# Nanobody interface chemistry at the Taylorella ribonuclease P protein

This site on the ribonuclease P protein component from Taylorella posed a problem of mixed chemistry. Lysines and arginines lay alongside acidic residues and a nonpolar patch, much of it in loops. A binder had to suit both signs of charge, cover the patch and find partners for exposed backbone groups.

Target sequence: MLSNEESSFSKRVRLLNPSEFDQVFKKRMIKRGVFLTLHYSKNDFDYPRLGLVIAKKFFKKAVQRNAIKRILREEFRVRKLQLSSNDYVFRAHKALPPMTLTELKRITKTDVLDLFNRIERNDK

Starting nanobody sequence: QVQLVESGGGSAQPGGSLRLSCAVSGSTSSIYHAGWFRQAPGKQRELVARIFRRNGRTNYADSVKGRFTISRDNGWNTVYLQSNSLKPEDSAVYYCNVNTLSLDSDEAYTYWGQGTQVTVSS

The predicted pose of the binder on its target:
């Protein structure tokens, strides 16, 4: 049906291309957490998008990087209807001391929650 | 998954008013924002007004600010545009628009209605 195709189209709320990340980083709008930095900038898509940069140099094991990414995606997912129309990039800025995966998840969740709360205060 | 049907268009005299309605059927819980756009013959479609789920914030085109008011019911089942102090340059097809953010995936969707004609006498 032509009306259905004209009535809707889908987009993705993820940054994938290096140039998209570079555009966010150039704005130098940041909030710095324990090991995550949240970079953000207004976008032209009129909805929030998420980017993740969890470098191997800070987290050698894939299971660690995937656990961090999963938590970041989940916290974005549950909040996205309440976020401003920005591109949000979470970037690891340092390694953490050795710890269990359970403890890494707890620290990650605490860090991301604090970063989102600080963004909400500044948007008011 | 969301369908939009506009109503309330028609003819008006300069200085008159029209109330446009957008009936939203389907799942509304994932709506991020809704709005009204318009397109006059030979011109590009332009944003008229938008209302966000976040804090009920609104945006208006400069050309309608102070004259038009966007609103919605609590369930987002109807989105309204109260169009006061109408001018001939407000004549256009008005389209309802809804943007949704999937709660279970990375997808965002944009939905459009079929439009309703507004004609203001010159």
């Amino acid at each position: 049906m032509l009306s259905n195709e004209e009535s809707s189209f889908s987009k993705r709320v993820r940054l994938l291309n290096p140039s998209e990340f570079d555009q966010v980083f150039k704005k130098r709008m940041i909030k710095r957490g324990v090991f995550l930095t949240l970079h953000y900038s207004k976008n032209d898509f009129d909805y929030p998008r998420l980017g993740l940069v969890i470098a191997k140099k800070f987290f050698k094991k894939a299971v660690q990087r995937n656990a961090i990414k999963r938590i970041l995606r989940e916290e974005f997912r549950v909040r996205k209807l309440q976020l401003s129309s920005n591109d949000y990039v979470f970037r690891a800025h340092k390694a953490l001391p050795p710890m269990t995966l359970t403890e890494l998840k707890r620290i990650t969740k605490t860090d991301v929650l604090d970063l989102f709360n600080r963004i909400e205060r500044n948007d008011k | 998954q969301v369908q939009l049907v506009e109503s309330g268009g028609g003819s008006a005299q300069p200085g008159g008013s029209l109330r446009l309605s957008c009936a939203v059927s389907g799942s509304t819980s994932s709506i991020y924002h809704a709005g009204w756009f318009r397109q006059a013959p030979g011109k590009q479609r332009e944003l008229v007004a938008r209302i966000f789920r976040r804090n009920g914030r609104t945006n208006y085109a400069d050309s309608v600010k102070g004259r038009f008011t966007i609103s919605r019911d609590n369930g987002w089942n109807t989105v309204y545009l109260q169009s006061n102090s109408l001018k001939p340059e407000d004549s256009a097809v008005y389209y309802c628009n809804v943007n949704t953010l999937s709660l279970d995936s990375d997808e965002a969707y944009t939905y459009w209605g079929q439009g309703t004609q507004v004609t203001v006498s010159s």

All structures and outcomes here were computed, and none was measured in an experiment. Numbering runs sequentially along each chain and follows no antibody scheme. Each variant was made from, and compared with, the parent sequence, meaning the best design up to that point.

## 1. Y32G and Y111L

The variant carrying Y32G and Y111L was predicted to bind far less tightly than the parent sequence. In CDR1, Y32 had packed against target D46, Y47, P48 and L81, and hydrogen-bonded to S85 and the backbone of L83 and S85. In CDR3, Y111 had rested on target S8.

The variant could not be placed reliably on the target. Losing the entire Y32 side chain was the likelier cause, though the swaps were not separated. Both were dropped.

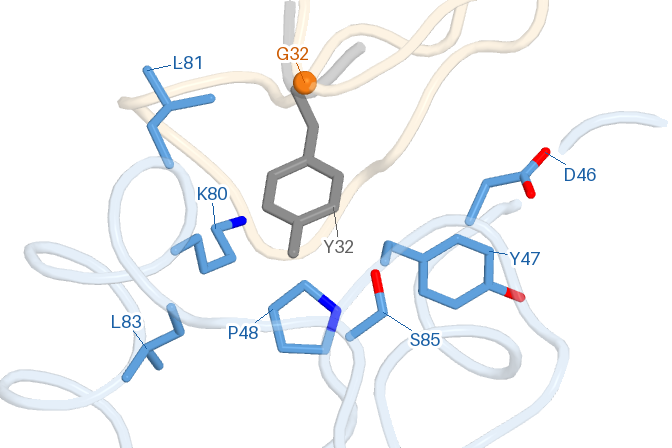
Y32G beside target D46, Y47, P48, K80, L81, L83 and S85, with the old side chain in gray, the new one in orange and the target in blue. The close-ups each come from a single predicted structure, whose polar contacts are dashed; the discussion ignores those that don't recur across predictions.

## 2. R53D

Carrying R53D, the modelled complex appeared less stable than that of the parent sequence. R53 in CDR2 had packed against target L81, and the aspartate variant had no dependable pose. Arginine's long hydrocarbon stem can lie against a leucine, whereas aspartate is short and holds its charge near the backbone, which may explain the loss. R53 stayed.

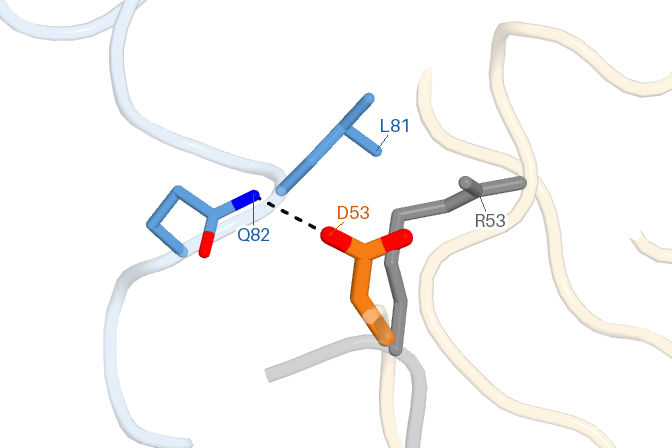
R53D with target L81 and Q82.

## 3. E107Q

Relative to the parent sequence, E107Q gave an essentially equivalent predicted binder. E107 in CDR3 had only grazed target K11, while the glutamine hydrogen-bonded to S10. Removing the charge made no clear difference, suggesting that the glutamate contributed little in this arrangement. The swap was not adopted.

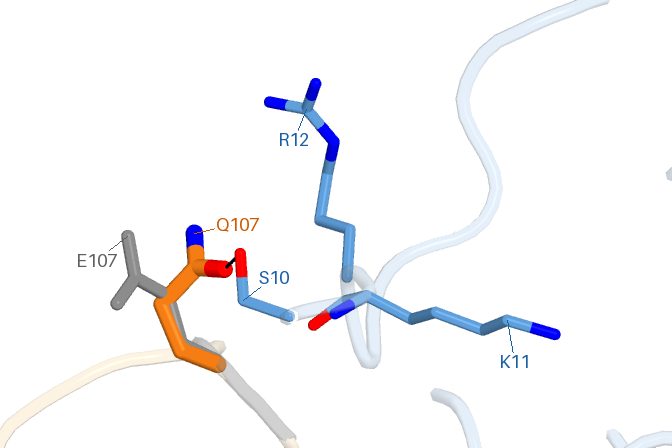
E107Q with target S10, K11 and R12.

## 4. F52K

The F52K variant was predicted to bind less tightly than the parent sequence. F52 in CDR2 had made only glancing contact with target S85, too little to explain the result, and the variant's placement was uncertain. The ring may have supported the loop, or an added positive charge may have been unwelcome near target K42. The swap was discarded.

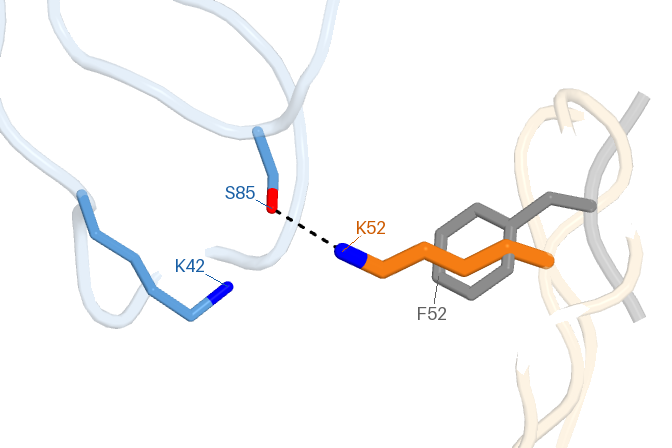
F52K with target K42 and S85.

## 5. Y32F

With Y32F, the computed complex appeared far less stable than that of the parent sequence. Phenylalanine kept the ring that had packed on target D46, Y47, P48 and L81, yet no reliable pose emerged. Only the hydroxyl had been removed, so the hydrogen bonds to target L83 and S85 probably helped fix CDR1 in place. Y32 was retained.

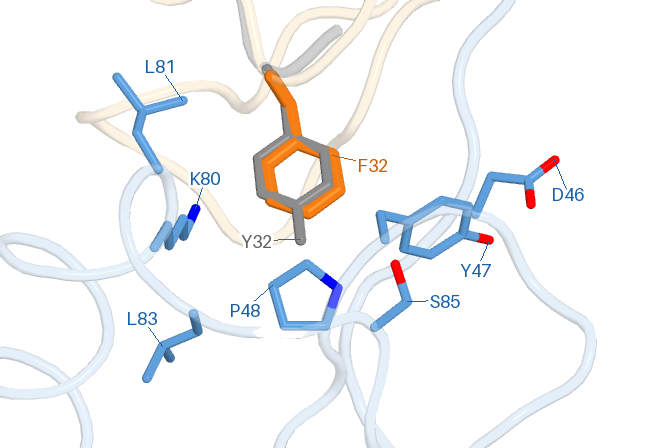
Y32F with target D46, Y47, P48, K80, L81, L83 and S85.

## 6. S105F

S105F made the nanobody a poorer predicted binder than the parent sequence. S105 in CDR3 had hydrogen-bonded to target K80 through its own backbone, and the variant did not settle into a clear pose. Phenylalanine could in principle make the same bond, so the contacts offered no direct explanation. A bulky, nonpolar ring may have disturbed the loop's shape. Serine stayed.

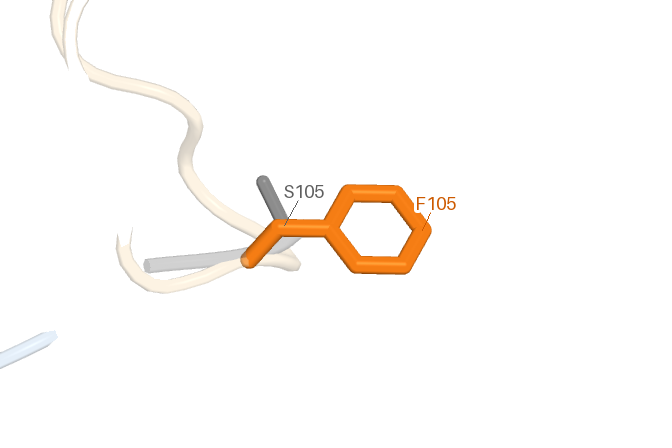
S105F, with no target residue close enough to be drawn.

## 7. D106Y

The D106Y variant was expected to bind far less tightly than the parent sequence. D106 in CDR3 had formed a salt bridge with target R14, packed on V13 and R14, and paired backbone to backbone with V13. With tyrosine, the binding geometry became uncertain. A small carboxylate suited this basic loop, and the large neutral ring probably both removed the attraction and crowded the backbone pairing. D106 was kept.

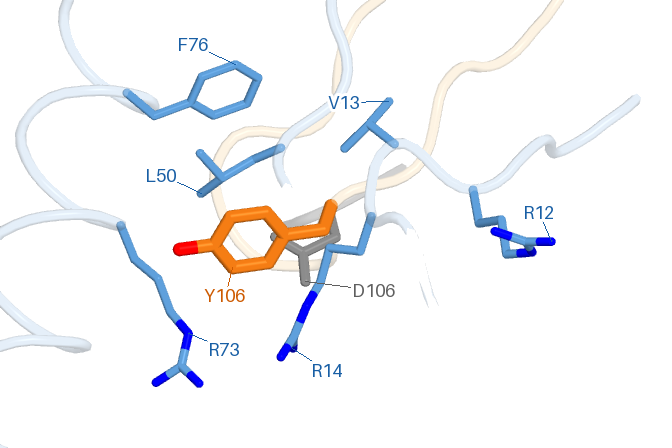
D106Y with target R12, V13, R14, L50, R73 and F76.

## 8. F52Y and N99L

Carrying F52Y and N99L, the modelled complex appeared more stable than that of the parent sequence. N99 in CDR3 had scarcely reached target Y47, whereas leucine packed against it. In CDR2, Y52 brushed target D46 as well as S85. Binder Y32 ceased to pack on D46.

A nonpolar side chain against an aromatic ring was a plausible source of the gain, but neither swap was tested alone. Both entered the parent sequence.

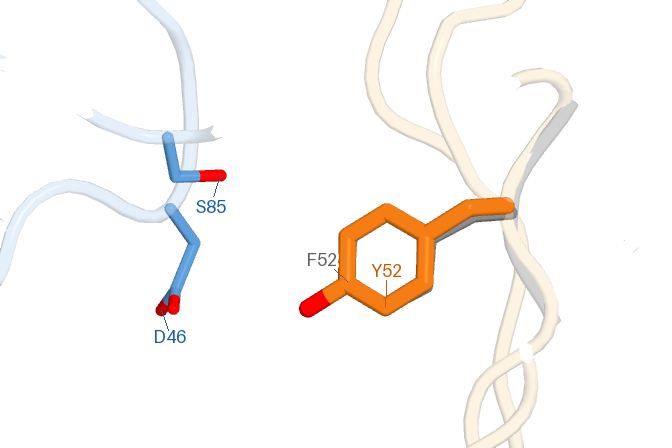
F52Y with target D46 and S85.

## 9. E107D and Y109L

Together, E107D and Y109L left the predicted binding about equal to that of the parent sequence. In this parent, E107 hydrogen-bonded to target S10, while the shorter aspartate merely skimmed S10 and K11. L109 packed on S10 as the tyrosine had. These CDR3 positions seemed tolerant, and neither swap was carried forward.

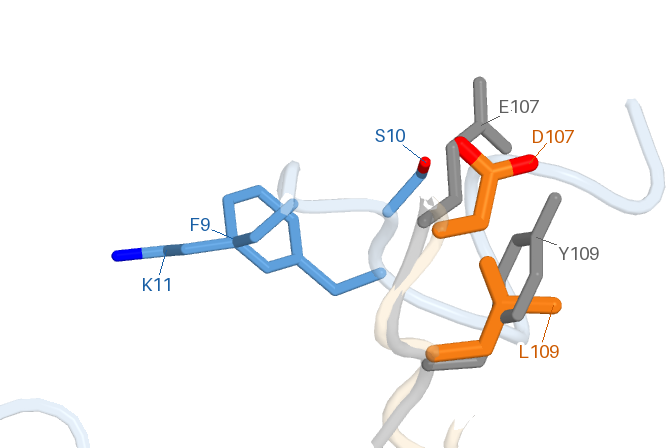
E107D and Y109L with target F9, S10 and K11.

## 10. S105T

The S105T variant was predicted to bind about as tightly as the parent sequence. Threonine preserved the backbone hydrogen bond to target K80, although binder T110 lost a backbone pairing with target F9. Unlike phenylalanine, a small polar side chain appeared acceptable here. It offered no advantage, so S105 remained.

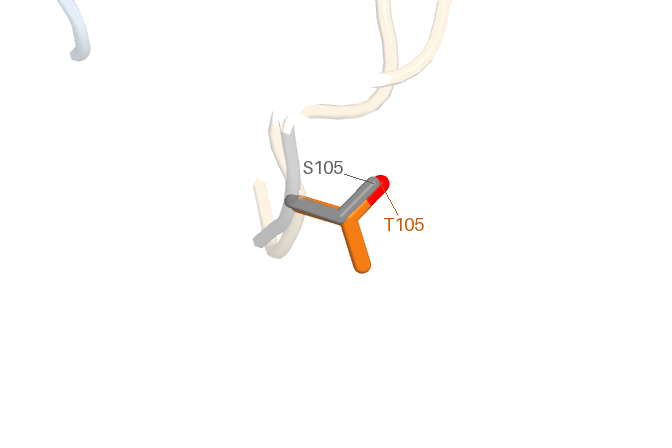
S105T, with no target residue near enough to appear.

## 11. L101D and Y111T

With L101D and Y111T, the computed complex appeared far less stable than that of the parent sequence. L101 in CDR3 had nestled among target Y47, P48, K80 and L81, and Y111 had lain against S8. No trustworthy pose was found for the variant.

Burying a carboxylate in a largely nonpolar patch costs it the water around it, making L101D the main suspect. Y111T could also have contributed. Both were rejected.

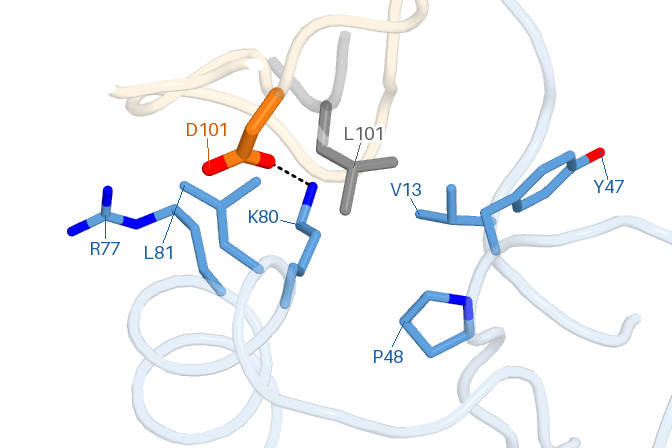
L101D with target V13, Y47, P48, R77, K80 and L81.

## 12. H33R

Relative to the parent sequence, H33R made the nanobody a better predicted binder. H33 in CDR1 had packed on target D46 and hydrogen-bonded to its backbone. Arginine kept these contacts and added a salt bridge to D46, while binder Y52 now packed on the same residue.

The new positive charge also came close to target K11, but the attraction to D46 apparently outweighed that repulsion. H33R joined the parent sequence.

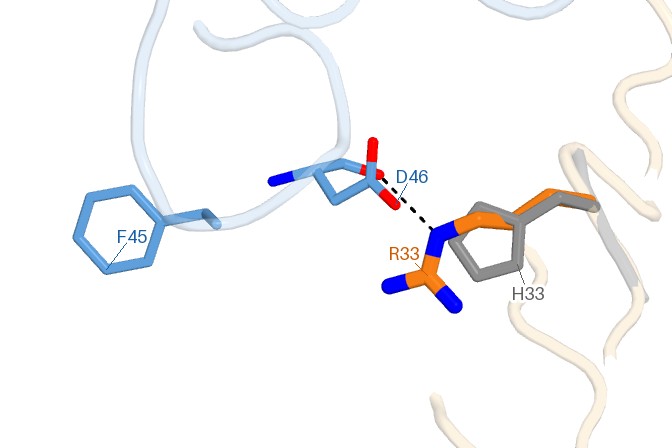
H33R with target F45 and D46.

## 13. R57E and E107D

The variant with R57E and E107D was expected to bind about as tightly as the parent sequence. R57 in CDR2 had hydrogen-bonded to the backbone of target D123, whereas glutamate found no lasting contact. Position 107 touched the target only lightly, at S10, K11 and V13 before the swap and at S10, K11 and R12 afterwards. The pairing of binder T110 with target F9 was lost.

The lost bonds therefore seemed dispensable. Neither swap was kept.

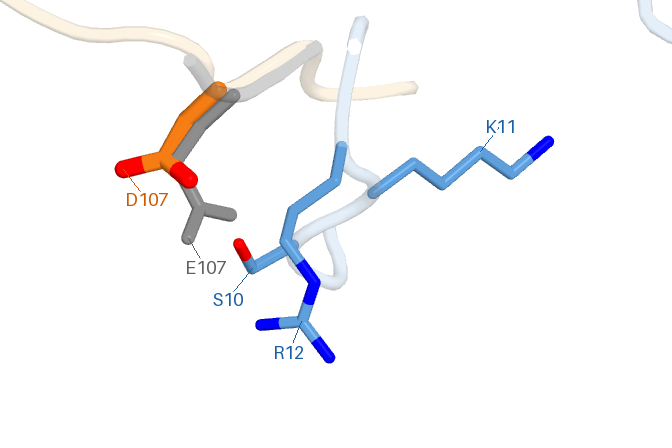
E107D with target S10, K11 and R12.

## 14. A108V

Carrying A108V, the modelled complex appeared more stable than that of the parent sequence. A108 in CDR3 had paired with the backbone of target K11 and packed on Y47. Valine preserved both interactions and also packed against K11 and R12. Nearby, binder D106 gained packing and a salt bridge with target R12.

Binder Y109, T110 and Y111 lost their contacts with target S10, F9 and S8, respectively. The branched side chain probably gave a closer fit around K11 and R12 that more than compensated. A108V was added to the parent sequence.

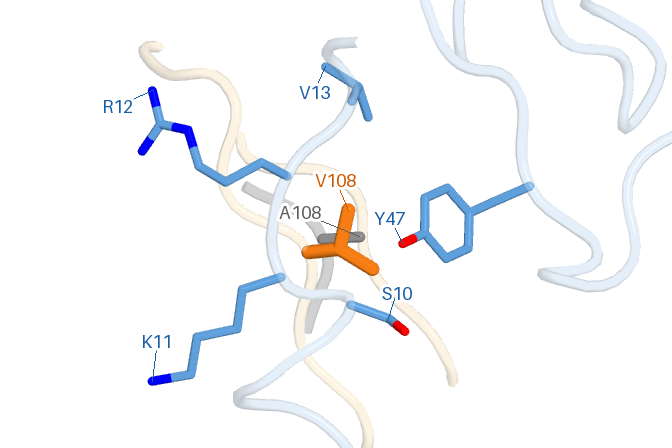
A108V with target S10, K11, R12, V13 and Y47.

## 15. R33Y and S105E

R33Y and S105E together produced a poorer predicted binder than the parent sequence. Y33 still packed on target D46 but lacked the arginine's salt bridge and its hydrogen bond to the D46 backbone. Binder Y52 also lost its packing and a hydrogen bond with D46. E105 maintained the backbone bond to target K80.

The losses clustered around D46, pointing toward R33Y, although an effect of S105E could not be excluded. Both swaps were set aside.

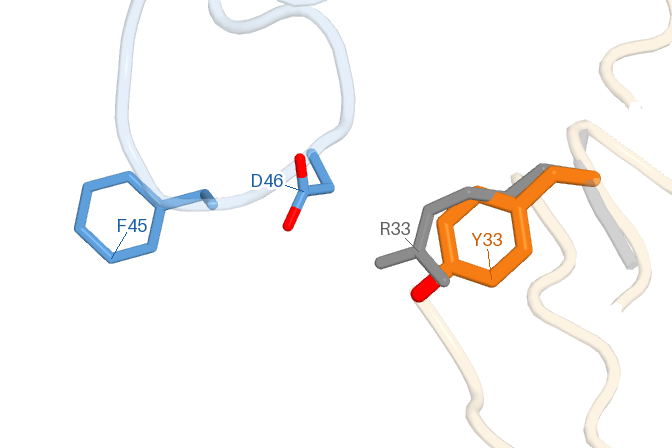
R33Y with target F45 and D46.

## 16. R54Y

The R54Y variant was predicted to bind about as tightly as the parent sequence. R54 in CDR2 packed along target Q82, L83 and S84 and hydrogen-bonded to S84. Tyrosine covered the same residues without that bond, suggesting that surface coverage mattered more here than charge. R54 stayed.

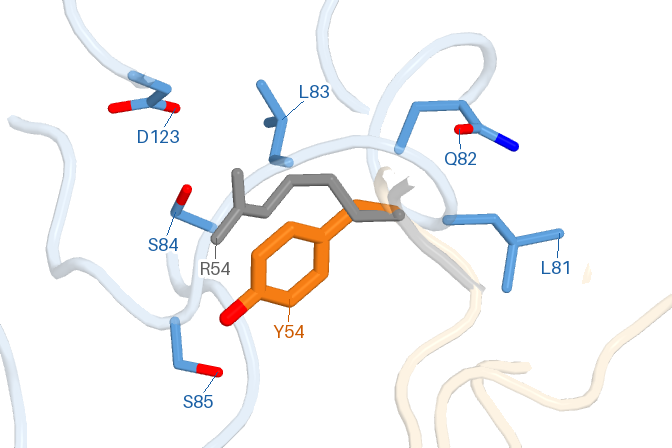
R54Y with target L81, Q82, L83, S84, S85 and D123.

## What the predictions favored

The best design overall came from variant 14 and carried H33R, F52Y, N99L and A108V. It was predicted to bind far better than the starting nanobody, with a confidently modelled interface.

Final sequence: QVQLVESGGGSAQPGGSLRLSCAVSGSTSSIYRAGWFRQAPGKQRELVARIYRRNGRTNYADSVKGRFTISRDNGWNTVYLQSNSLKPEDSAVYYCNVLTLSLDSDEVYTYWGQGTQVTVSS

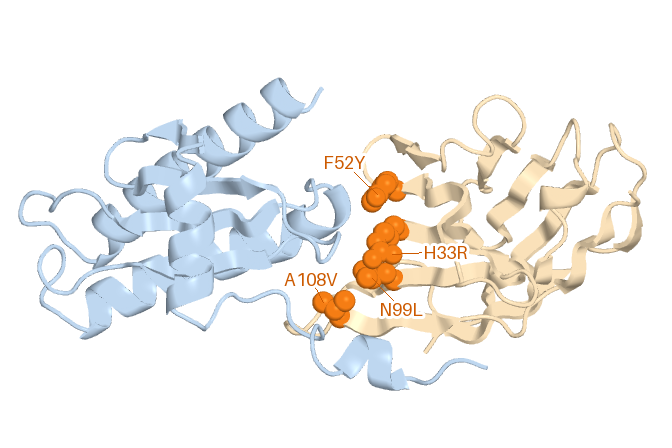
The final complex, with the target in pale blue, the binder in pale orange and side chains that differ from the start as orange spheres.

The predictions favored an interface centered on the target's Y47, P48 and L81 patch. Binder Y32 needed its hydroxyl, apparently to bond with target L83 and S85. Nonpolar L99, L101 and V108 packed around target Y47, and the long stem of binder R53 lay against L81.

Charge was favored where it met a specific partner. Target D46 was matched by binder R33 and R50, with a hydrogen bond from Y52. Target R12 and R14 called for a small acid at binder position 106. CDR3 also made backbone-mediated bonds to target K11, V13, R77 and K80, with serine or threonine suiting binder position 105. Binder positions 54, 57, 107 and 109 tolerated the substitutions tried.

The changes to avoid were removing the Y32 hydroxyl, placing lysine at 52 or aspartate at 53, and introducing an aromatic ring at 105 or 106. On the less direct evidence of paired swaps, the predictions also disfavored an acid at 101 and giving up the arginine at 33.